The target is a TlpA family protein disulfide reductase from Chitinophaga.

Target sequence: MKKYLLYILLCCMFTYMQGFSNTRYAAISGDTLLNTPAPRFTMLDTRGKAVSLTDYKGRILVVCFWSTWCYYCHKDFPMINKVMQRYANDTTVAFLFVDTREKSEQYRDLVQKDLARFKYNFHVVFDEKGKDGNQNMYYNEFGTIGLPTRFIIDGNMNIRQKFIGYDPRLTEEEAAAVFVRSIEAVRK

Starting nanobody, numbered sequentially along the chain: QVQLQESGGGLVQAGGSLRLSCAASGRIDSVALMGWFRQAPGTEREFVAAILWDTGAAYYADSVKGRFTISIDKAKNTVYLQMNSLKPEDTAVYYCAALEELAGGRFQRYWGQGTQVTVSS

In silico complex, binder last:
């Protein structure tokens, strides 16, 4: 009896996931997010400094949502770091990493351990508590539906592009190349 | 569909040079990236170089940086790989690849038939 219910539930969830992964959802999401005002945010970074969207006015801002428990976020980081290095001397492009949806109350310590282990120079800010009491305020305000997710915000503070998930079919070099292409498309 | 045709492979002595060409045809208006992969017997196909179609920005595997140069001729829809200072380790079948951007931020990859490059000592 319980095994039958579990099997039926798994089949229903599998069918439901197939329906949501249809291309029409991806196409609608991608097209409608090309010119949308970014949520105004103020978050504290790892040093306790306040970081606001308006600090980036006139610059392209890449916002990357991640968590310390997110396996595919960590898989994506070498590519993102390669793109950051491409822009290291370009003051018109900035990168901000929003630590969100942490499961542990000690997530600030977990983030410090990750940053020390990666040795990437990521500017990390901590997401705020949402109305449900979980660390997900700007995760929800941006309409994020999974991790990793990154946004490209133009100099007028509009979201121009949204990238959901990690694609293992691209090499790190190819993924970096198409991401640079997307940043440069926003500059135009 | 995107069709890819490689040419320019062959036999060359170590230290020599070759230039590979890849002509693209078909639905090329949405191709974002073109490049080269290579595969030696008993190994996985590995990335060599890529070039952004619209900006000409080039990307290289560490093993070929400084020796190989990728370039594009948009008028001929052709990508070139100039291979200098060739080593026996560069011996492989070289595949042209294209990455077409689809709706919803997805990509479709296309392959050429491959061209053999053999570097003798």
């Amino acid at each position: 009896m319980k095994k039958y219910l579990l099997y039926i539930l798994l089949c229903c969830m599998f069918t439901y996931m197939q329906g949501f992964s249809n291309t029409r959802y991806a196409a609608i999401s991608g097209d409608t997010l090309l010119n949308t005002p970014a949520p105004r945010f103020t978050m504290l970074d790892t040093r306790g400094k306040a970081v606001s969207l308006t600090d980036y006015k006139g610059r392209i801002l890449v916002v990357c949502f991640w968590s310390t428990w997110c396996y595919y976020c960590h898989k994506d980081f070498p590519m993102i770091n390669k793109v950051m290095q491409r822009y290291a001397n370009d003051t018109t492009v900035a990168f901000l990493f929003v630590d969100t949806r942490e499961k542990s109350e000690q997530y600030r310590d977990l983030v410090q351990k990750d940053l020390a282990r990666f040795k990437y120079n990521f500017h990390v800010v901590f997401d705020e508590k949402g109305k449900d009491g979980n660390q997900n305020m700007y995760y929800n305000e941006f309409g994020t539906i999974g991790l990793p997710t990154r946004f490209i915000i133009d100099g007028n503070m509009n979201i121009r592009q949204k990238f959901i998930g990690y694609d293992p079919r691209l090499t790190e070099e190819e993924a970096a190349a198409v991401f640079v292409r997307s940043i440069e498309a926003v500059r135009k | 569909q995107v069709q890819l045709q490689e040419s320019g492979g062959g036999l060359v002595q170590a230290g020599g040079s070759l230039r590979l060409s890849c002509a693209a045809s078909g639905r090329i208006d949405s191709v974002a990236l073109m490049g080269w992969f290579r595969q030696a017997p008993g190994t996985e196909r590995e990335f060599v170089a890529a070039i952004l179609w619209d900006t000409g920005a080039a990307y290289y595997a560490d093993s070929v940086k400084g020796r190989f140069t990728i370039s594009i001729d948009k008028a001929k829809n052709t990508v070139y790989l100039q291979m200098n200072s060739l080593k026996p380790e560069d011996t492989a079948v070289y595949y042209c690849a294209a990455l077409e951007e689809l709706a919803g931020g997805r990509f479709q990859r296309y392959w050429g038939q491959g061209t053999q490059v053999t570097v003798s000592s």

All structures and binding effects described here are computed predictions, and none has been measured.

## Candidate 1: Leu33 to Val

Changing the binder's Leu33, in CDR1, to Val greatly reduces predicted binding. The leucine rests against Glu174 and Ala177 on a target helix, whereas the variant has no reliable placement. Valine is shorter and branches nearer the backbone, so it may not reach that surface. The starting nanobody remains the best design so far.

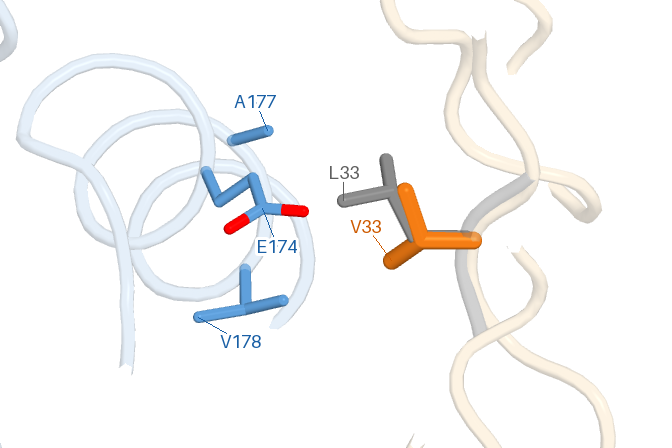
Leu33 to Val, laid onto the earlier pose near target Glu174, Ala177 and Val178, with the old side chain gray, the new one orange and target residues blue. The close-ups each come from a single predicted structure, whose polar contacts are dashed; some don't hold up in repeat predictions, and the text doesn't count them.

## Candidate 2: Gly104 to Tyr

With Gly104 in CDR3 changed to Tyr, the nanobody is predicted to bind more tightly. Glycine makes no lasting target contact, while tyrosine lies against Gln161 on a target strand, probably covering surface that went unused. The edit is kept.

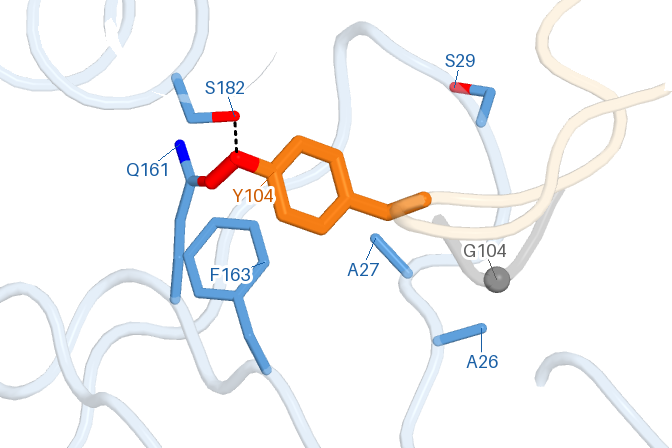
Gly104 to Tyr, with target residues including Gln161 and Phe163.

## Candidate 3: Tyr104 to Thr

Replacing the new Tyr104 with Thr leaves predicted binding essentially unchanged. Threonine gives up the contact with target Gln161 and only grazes target Ala26. The contacts do not explain why this costs so little, but the ring seems dispensable at this stage. Tyr104 stays.

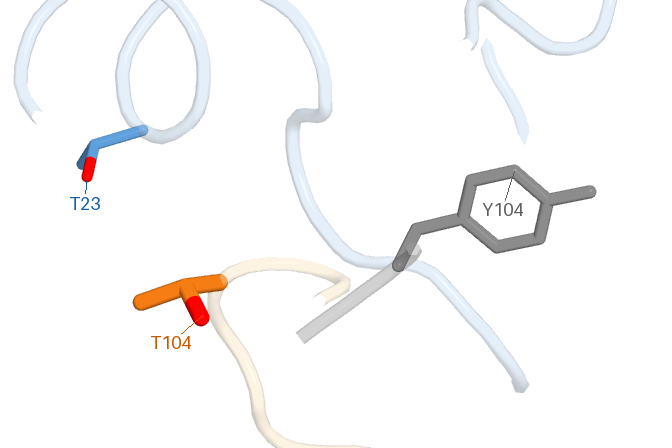
Tyr104 to Thr near target Thr23, with the old binder laid onto the new pose.

## Candidate 4: Gly105 to Asn

Gly105 to Asn, also in CDR3, is predicted to boost binding greatly. Where glycine had no stable contact, asparagine hydrogen-bonds to target Asp31 and sits against target Phe163. Its amide is a natural donor for an acidic partner. The neighboring Tyr104 also gains contacts with the target's Asp31 and Leu33, suggesting that the edit settles this stretch of CDR3 against the target loop. This becomes the best design so far.

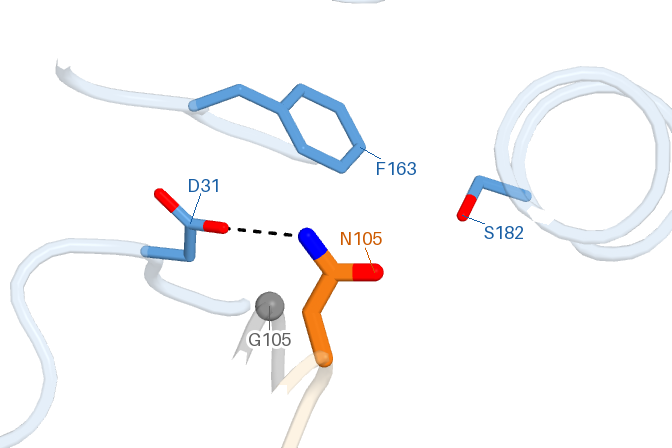
Gly105 to Asn, with target Asp31, Phe163 and Ser182.

## Candidate 5: Ala58 to Ile

A candidate with Ile in place of Ala58, in CDR2, scores below the best design so far. Alanine has no persistent contact, and isoleucine merely brushes target Arg86. Elsewhere, the binder's Ala32 loses contact with target Arg181, so the extra bulk may disturb the fit while adding little. Ala58 is retained.

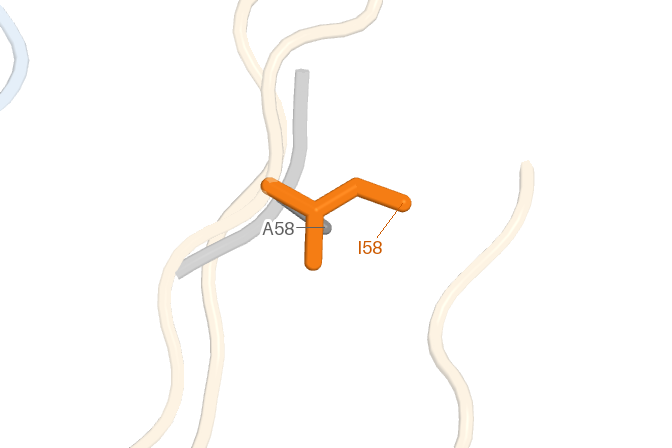
Ala58 to Ile, with the old binder laid onto the new pose and no target residue close enough to draw.

## Candidate 6: Leu52 to Glu, Tyr104 to Arg

Changing Leu52 in CDR2 to Glu and Tyr104 to Arg makes the nanobody far less likely to bind, by the model. Leu52 normally meets target Ala177 and Arg181. Tyr104 by now lies across target Asp31, Thr32, Leu33 and Gln161, and hydrogen-bonds to Gln161. The variant cannot be placed with confidence. Burying charge at either site could be costly, but the effects cannot be separated, and neither edit is kept.

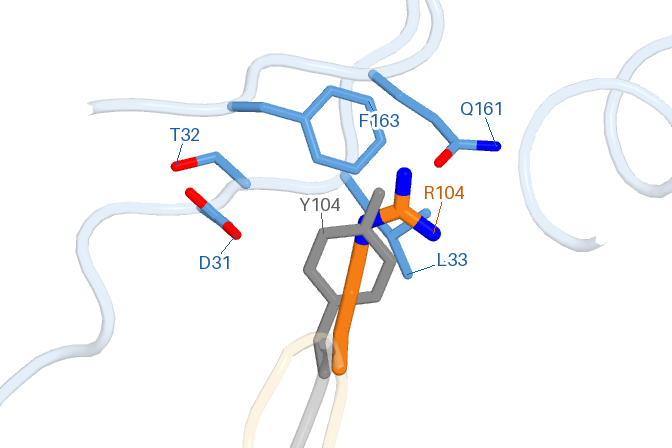
Tyr104 to Arg, laid onto the earlier pose near target Asp31, Thr32, Leu33 and Gln161.

## Candidate 7: Phe107 to Leu

Phe107 to Leu, in CDR3, sharply diminishes predicted binding. The phenyl ring makes a hydrophobic contact with Val178 on the target helix, and with leucine no dependable complex emerges. Both side chains are nonpolar, so the ring's size or flat shape probably matters. Phe107 stays.

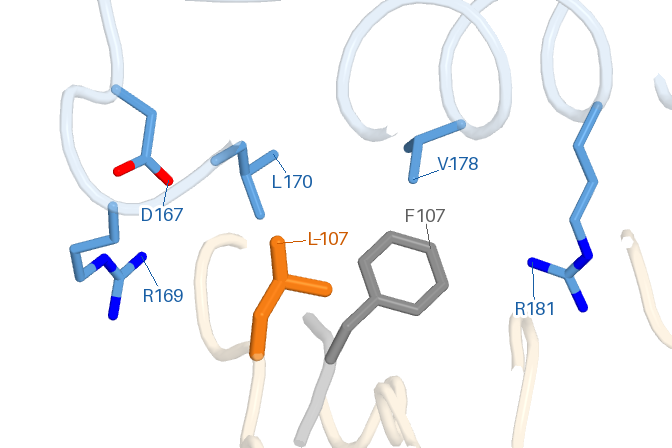
Phe107 to Leu, with target residues including Leu170, Val178 and Arg181.

## Candidate 8: Tyr59 to Lys

With Tyr59 in CDR2 replaced by Lys, the candidate is predicted to bind much more weakly. Tyrosine covers target Ala177 and Val180, while the variant's position is uncertain. A flexible, charged chain is probably a poor substitute for a ring over this nonpolar patch. The edit is dropped.

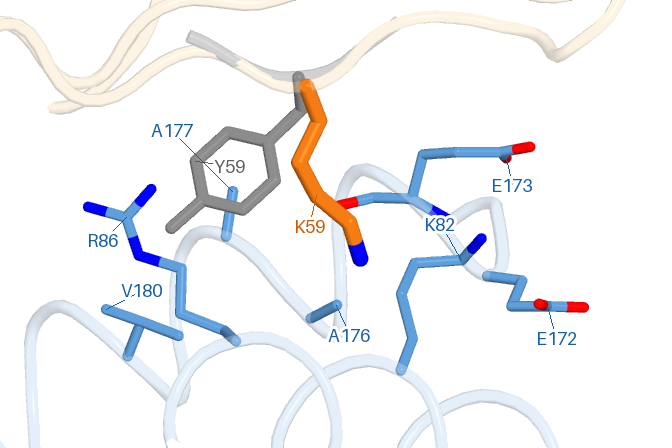
Tyr59 to Lys, laid onto the earlier pose near target Arg86, Ala177 and Val180.

## Candidate 9: Ala32 to Phe

Changing the binder's Ala32, in CDR1, to Phe reduces predicted binding. Alanine touches target Arg181, and phenylalanine reaches Val178 as well, but the nanobody shifts. Binder Asp54 loses its salt bridge to target Arg181, binder Leu99 leaves target Glu174, and binder Asn105 leaves target Phe163. The ring appears too large to fit without sacrificing other contacts, and it is not carried forward.

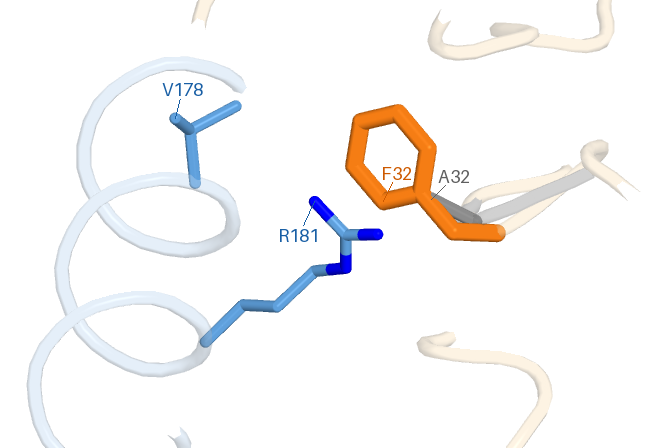
Ala32 to Phe near target Val178 and Arg181, with the old binder laid onto the new pose.

## Candidate 10: Leu52 to Pro, Arg109 to Asn

Pairing Leu52 to Pro with Arg109 to Asn, in CDR3, scores far below the best design so far. Arg109 forms a salt bridge with target Glu174 and a hydrogen bond to the backbone of target Arg169. The variant has no trustworthy pose. Asparagine lacks arginine's reach and charge, while proline may distort CDR2 and give up leucine's contacts with target Ala177 and Arg181. Either could be responsible, and both are discarded.

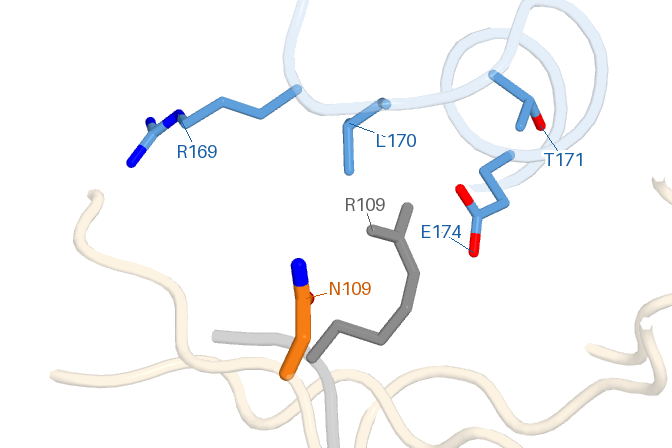
Arg109 to Asn, laid onto the earlier pose near target Arg169 and Glu174.

## Candidate 11: Tyr104 to Ser

Tyr104 to Ser is predicted to diminish binding. Serine holds no consistent target contact, losing tyrosine's spread over the target's Asp31 to Leu33 loop and its hydrogen bond to Gln161. Threonine was tolerated here earlier, but that was before Asn105 arrived and the ring gained contacts. The tyrosine may now matter more, although serine and threonine also differ. Tyr104 stays.

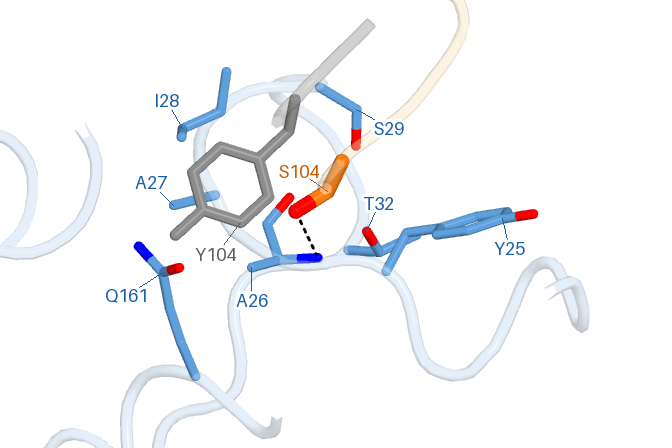
Tyr104 to Ser, with target residues including Thr32 and Gln161.

## Candidate 12: Arg109 to Tyr

By the model, replacing Arg109 with Tyr makes binding much less likely. No convincing arrangement replaces the one in which arginine holds target Glu174 and the Arg169 backbone. Tyrosine is large and can donate a hydrogen bond but cannot supply the salt bridge, so this single edit points to a need for arginine's charge and geometry. It is not kept.

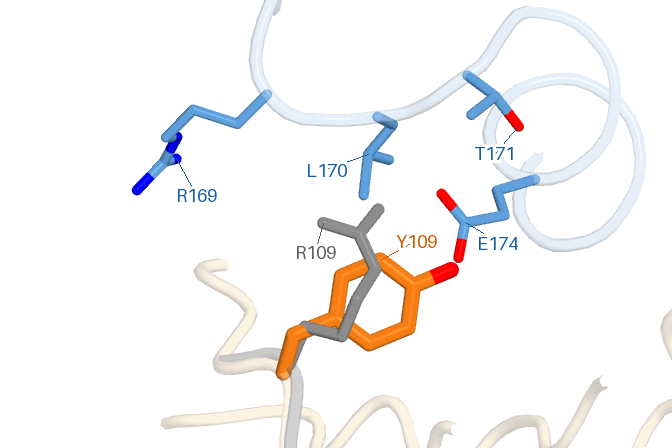
Arg109 to Tyr, laid onto the earlier pose near target Arg169 and Glu174.

## Candidate 13: Ala32 to Asp

Predicted binding falls steeply when the binder's Ala32 becomes Asp. Alanine sits against target Arg181, so an acid might seem suitable, yet the variant finds no well-defined pose. The site may be too enclosed for a carboxylate to shed its water and pair favorably. Ala32 remains.

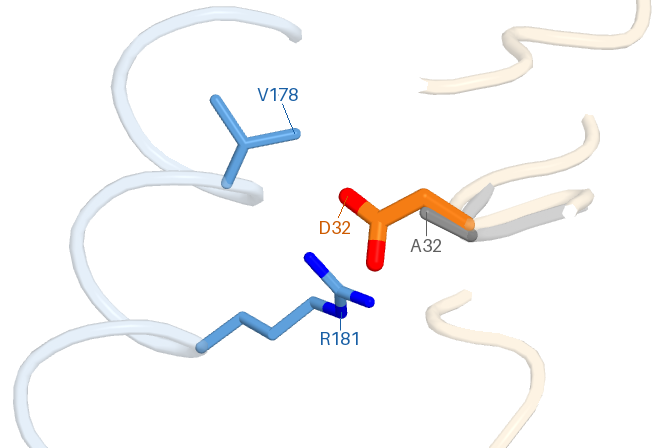
Ala32 to Asp, laid onto the earlier pose near target Val178 and Arg181.

## Candidate 14: Tyr59 to Asp, Arg109 to Gly

Together, Tyr59 to Asp and Arg109 to Gly are predicted to weaken binding greatly. They remove the ring over target Ala177 and Val180 and the side chain bonded to target Glu174 and Arg169, leaving the complex unresolved. Both positions were sensitive to other single edits, so the blame cannot be assigned to one. Neither edit is retained.

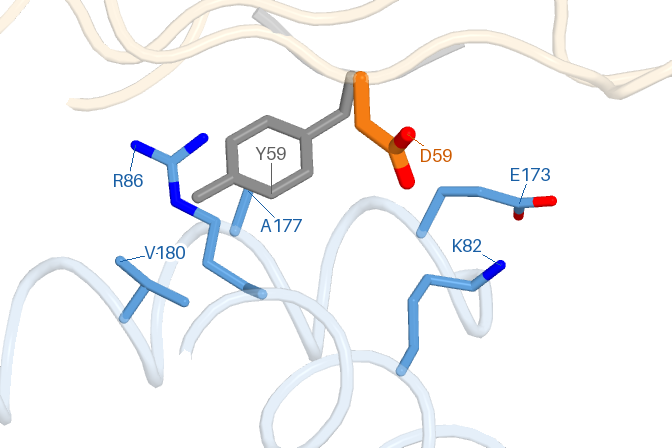
Tyr59 to Asp, laid onto the earlier pose near target Arg86, Ala177 and Val180.

## Candidate 15: Glu101 to Arg, Phe107 to Leu

The candidate combining Glu101 to Arg and Phe107 to Leu, both in CDR3, scores far below the best design so far. Glu101 forms a salt bridge with target Arg181, Phe107 contacts target Val178, and the variant cannot be positioned reliably. Arginine facing arginine should repel, but Leu107 alone already caused a large predicted loss, so the cost of reversing the charge is unknown. Both edits are dropped.

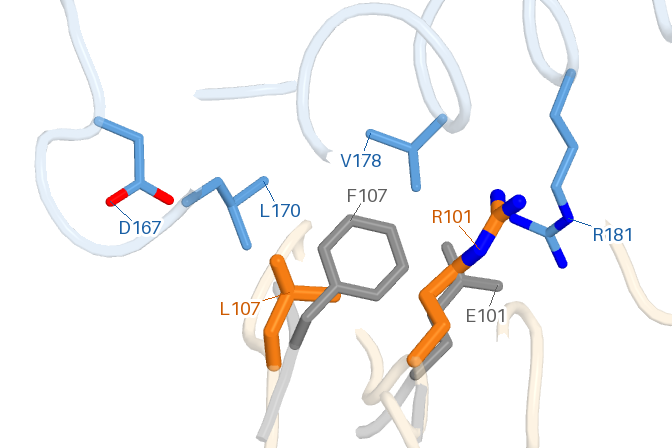
Glu101 to Arg and Phe107 to Leu, laid onto the earlier pose near target Leu170, Val178 and Arg181.

## Candidate 16: Ala32 to Val, Ala57 to Glu

With the binder's Ala32 changed to Val and Ala57 in CDR2 changed to Glu, predicted binding is improved. Valine keeps alanine's contact with target Arg181. Position 57, previously without a regular partner, now lies against target Arg86 and forms a salt bridge with it, although binder Asp54 loses its bridge to Arg181. The new charge pair and a snugger nonpolar fit could each contribute, but neither edit is tested alone. Both are kept.

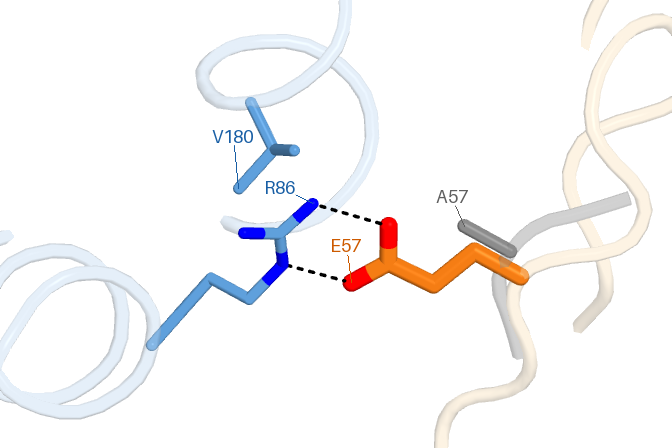
Ala57 to Glu, with target Arg86 and Val180.

## The resulting design

Candidate 16 is the best overall, carrying Val32, Glu57, Tyr104 and Asn105. Its interface is modelled with confidence, and it is predicted to bind much more tightly than the starting nanobody.

Final sequence: QVQLQESGGGLVQAGGSLRLSCAASGRIDSVVLMGWFRQAPGTEREFVAAILWDTGEAYYADSVKGRFTISIDKAKNTVYLQMNSLKPEDTAVYYCAALEELAYNRFQRYWGQGTQVTVSS

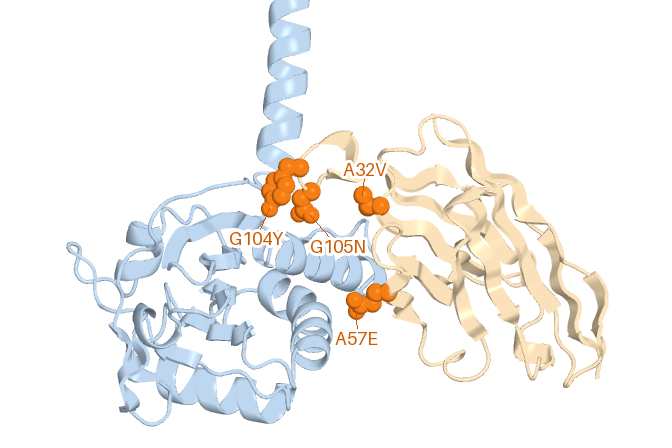
The final complex, with the target pale blue, the binder pale orange and side chains that differ from the start shown as orange spheres.

## What this target wants

The predictions favor nonpolar coverage of the target helix bearing Glu174, Ala177, Val178 and Arg181. On the binder, this means leucine at 33 and aromatic rings at 59 and 107, with a small nonpolar residue at 32. Binder Phe37, Phe47, Leu52 and Leu99 also contact this helix or the preceding loop, though none is edited alone.

Around that core, the model favors complementary polar groups. Binder Arg109 holds target Glu174 and the Arg169 backbone, while binder Glu101 and Glu57 pair with target Arg181 and Arg86, with less evidence for their individual value. The clearest predicted gains come from replacing the CDR3 glycines with Tyr104 and Asn105, which reach the target's Asp31 loop and the strand carrying Gln161 and Phe163.

The predictions argue against shortening binder Leu33, replacing the rings at 59 and 107, removing Arg109, or shrinking Tyr104 to serine once Asn105 is present. They also disfavor a large ring or an acid at 32 and added bulk at 58. An extra contact appears to help only when the rest of the interface stays largely in place.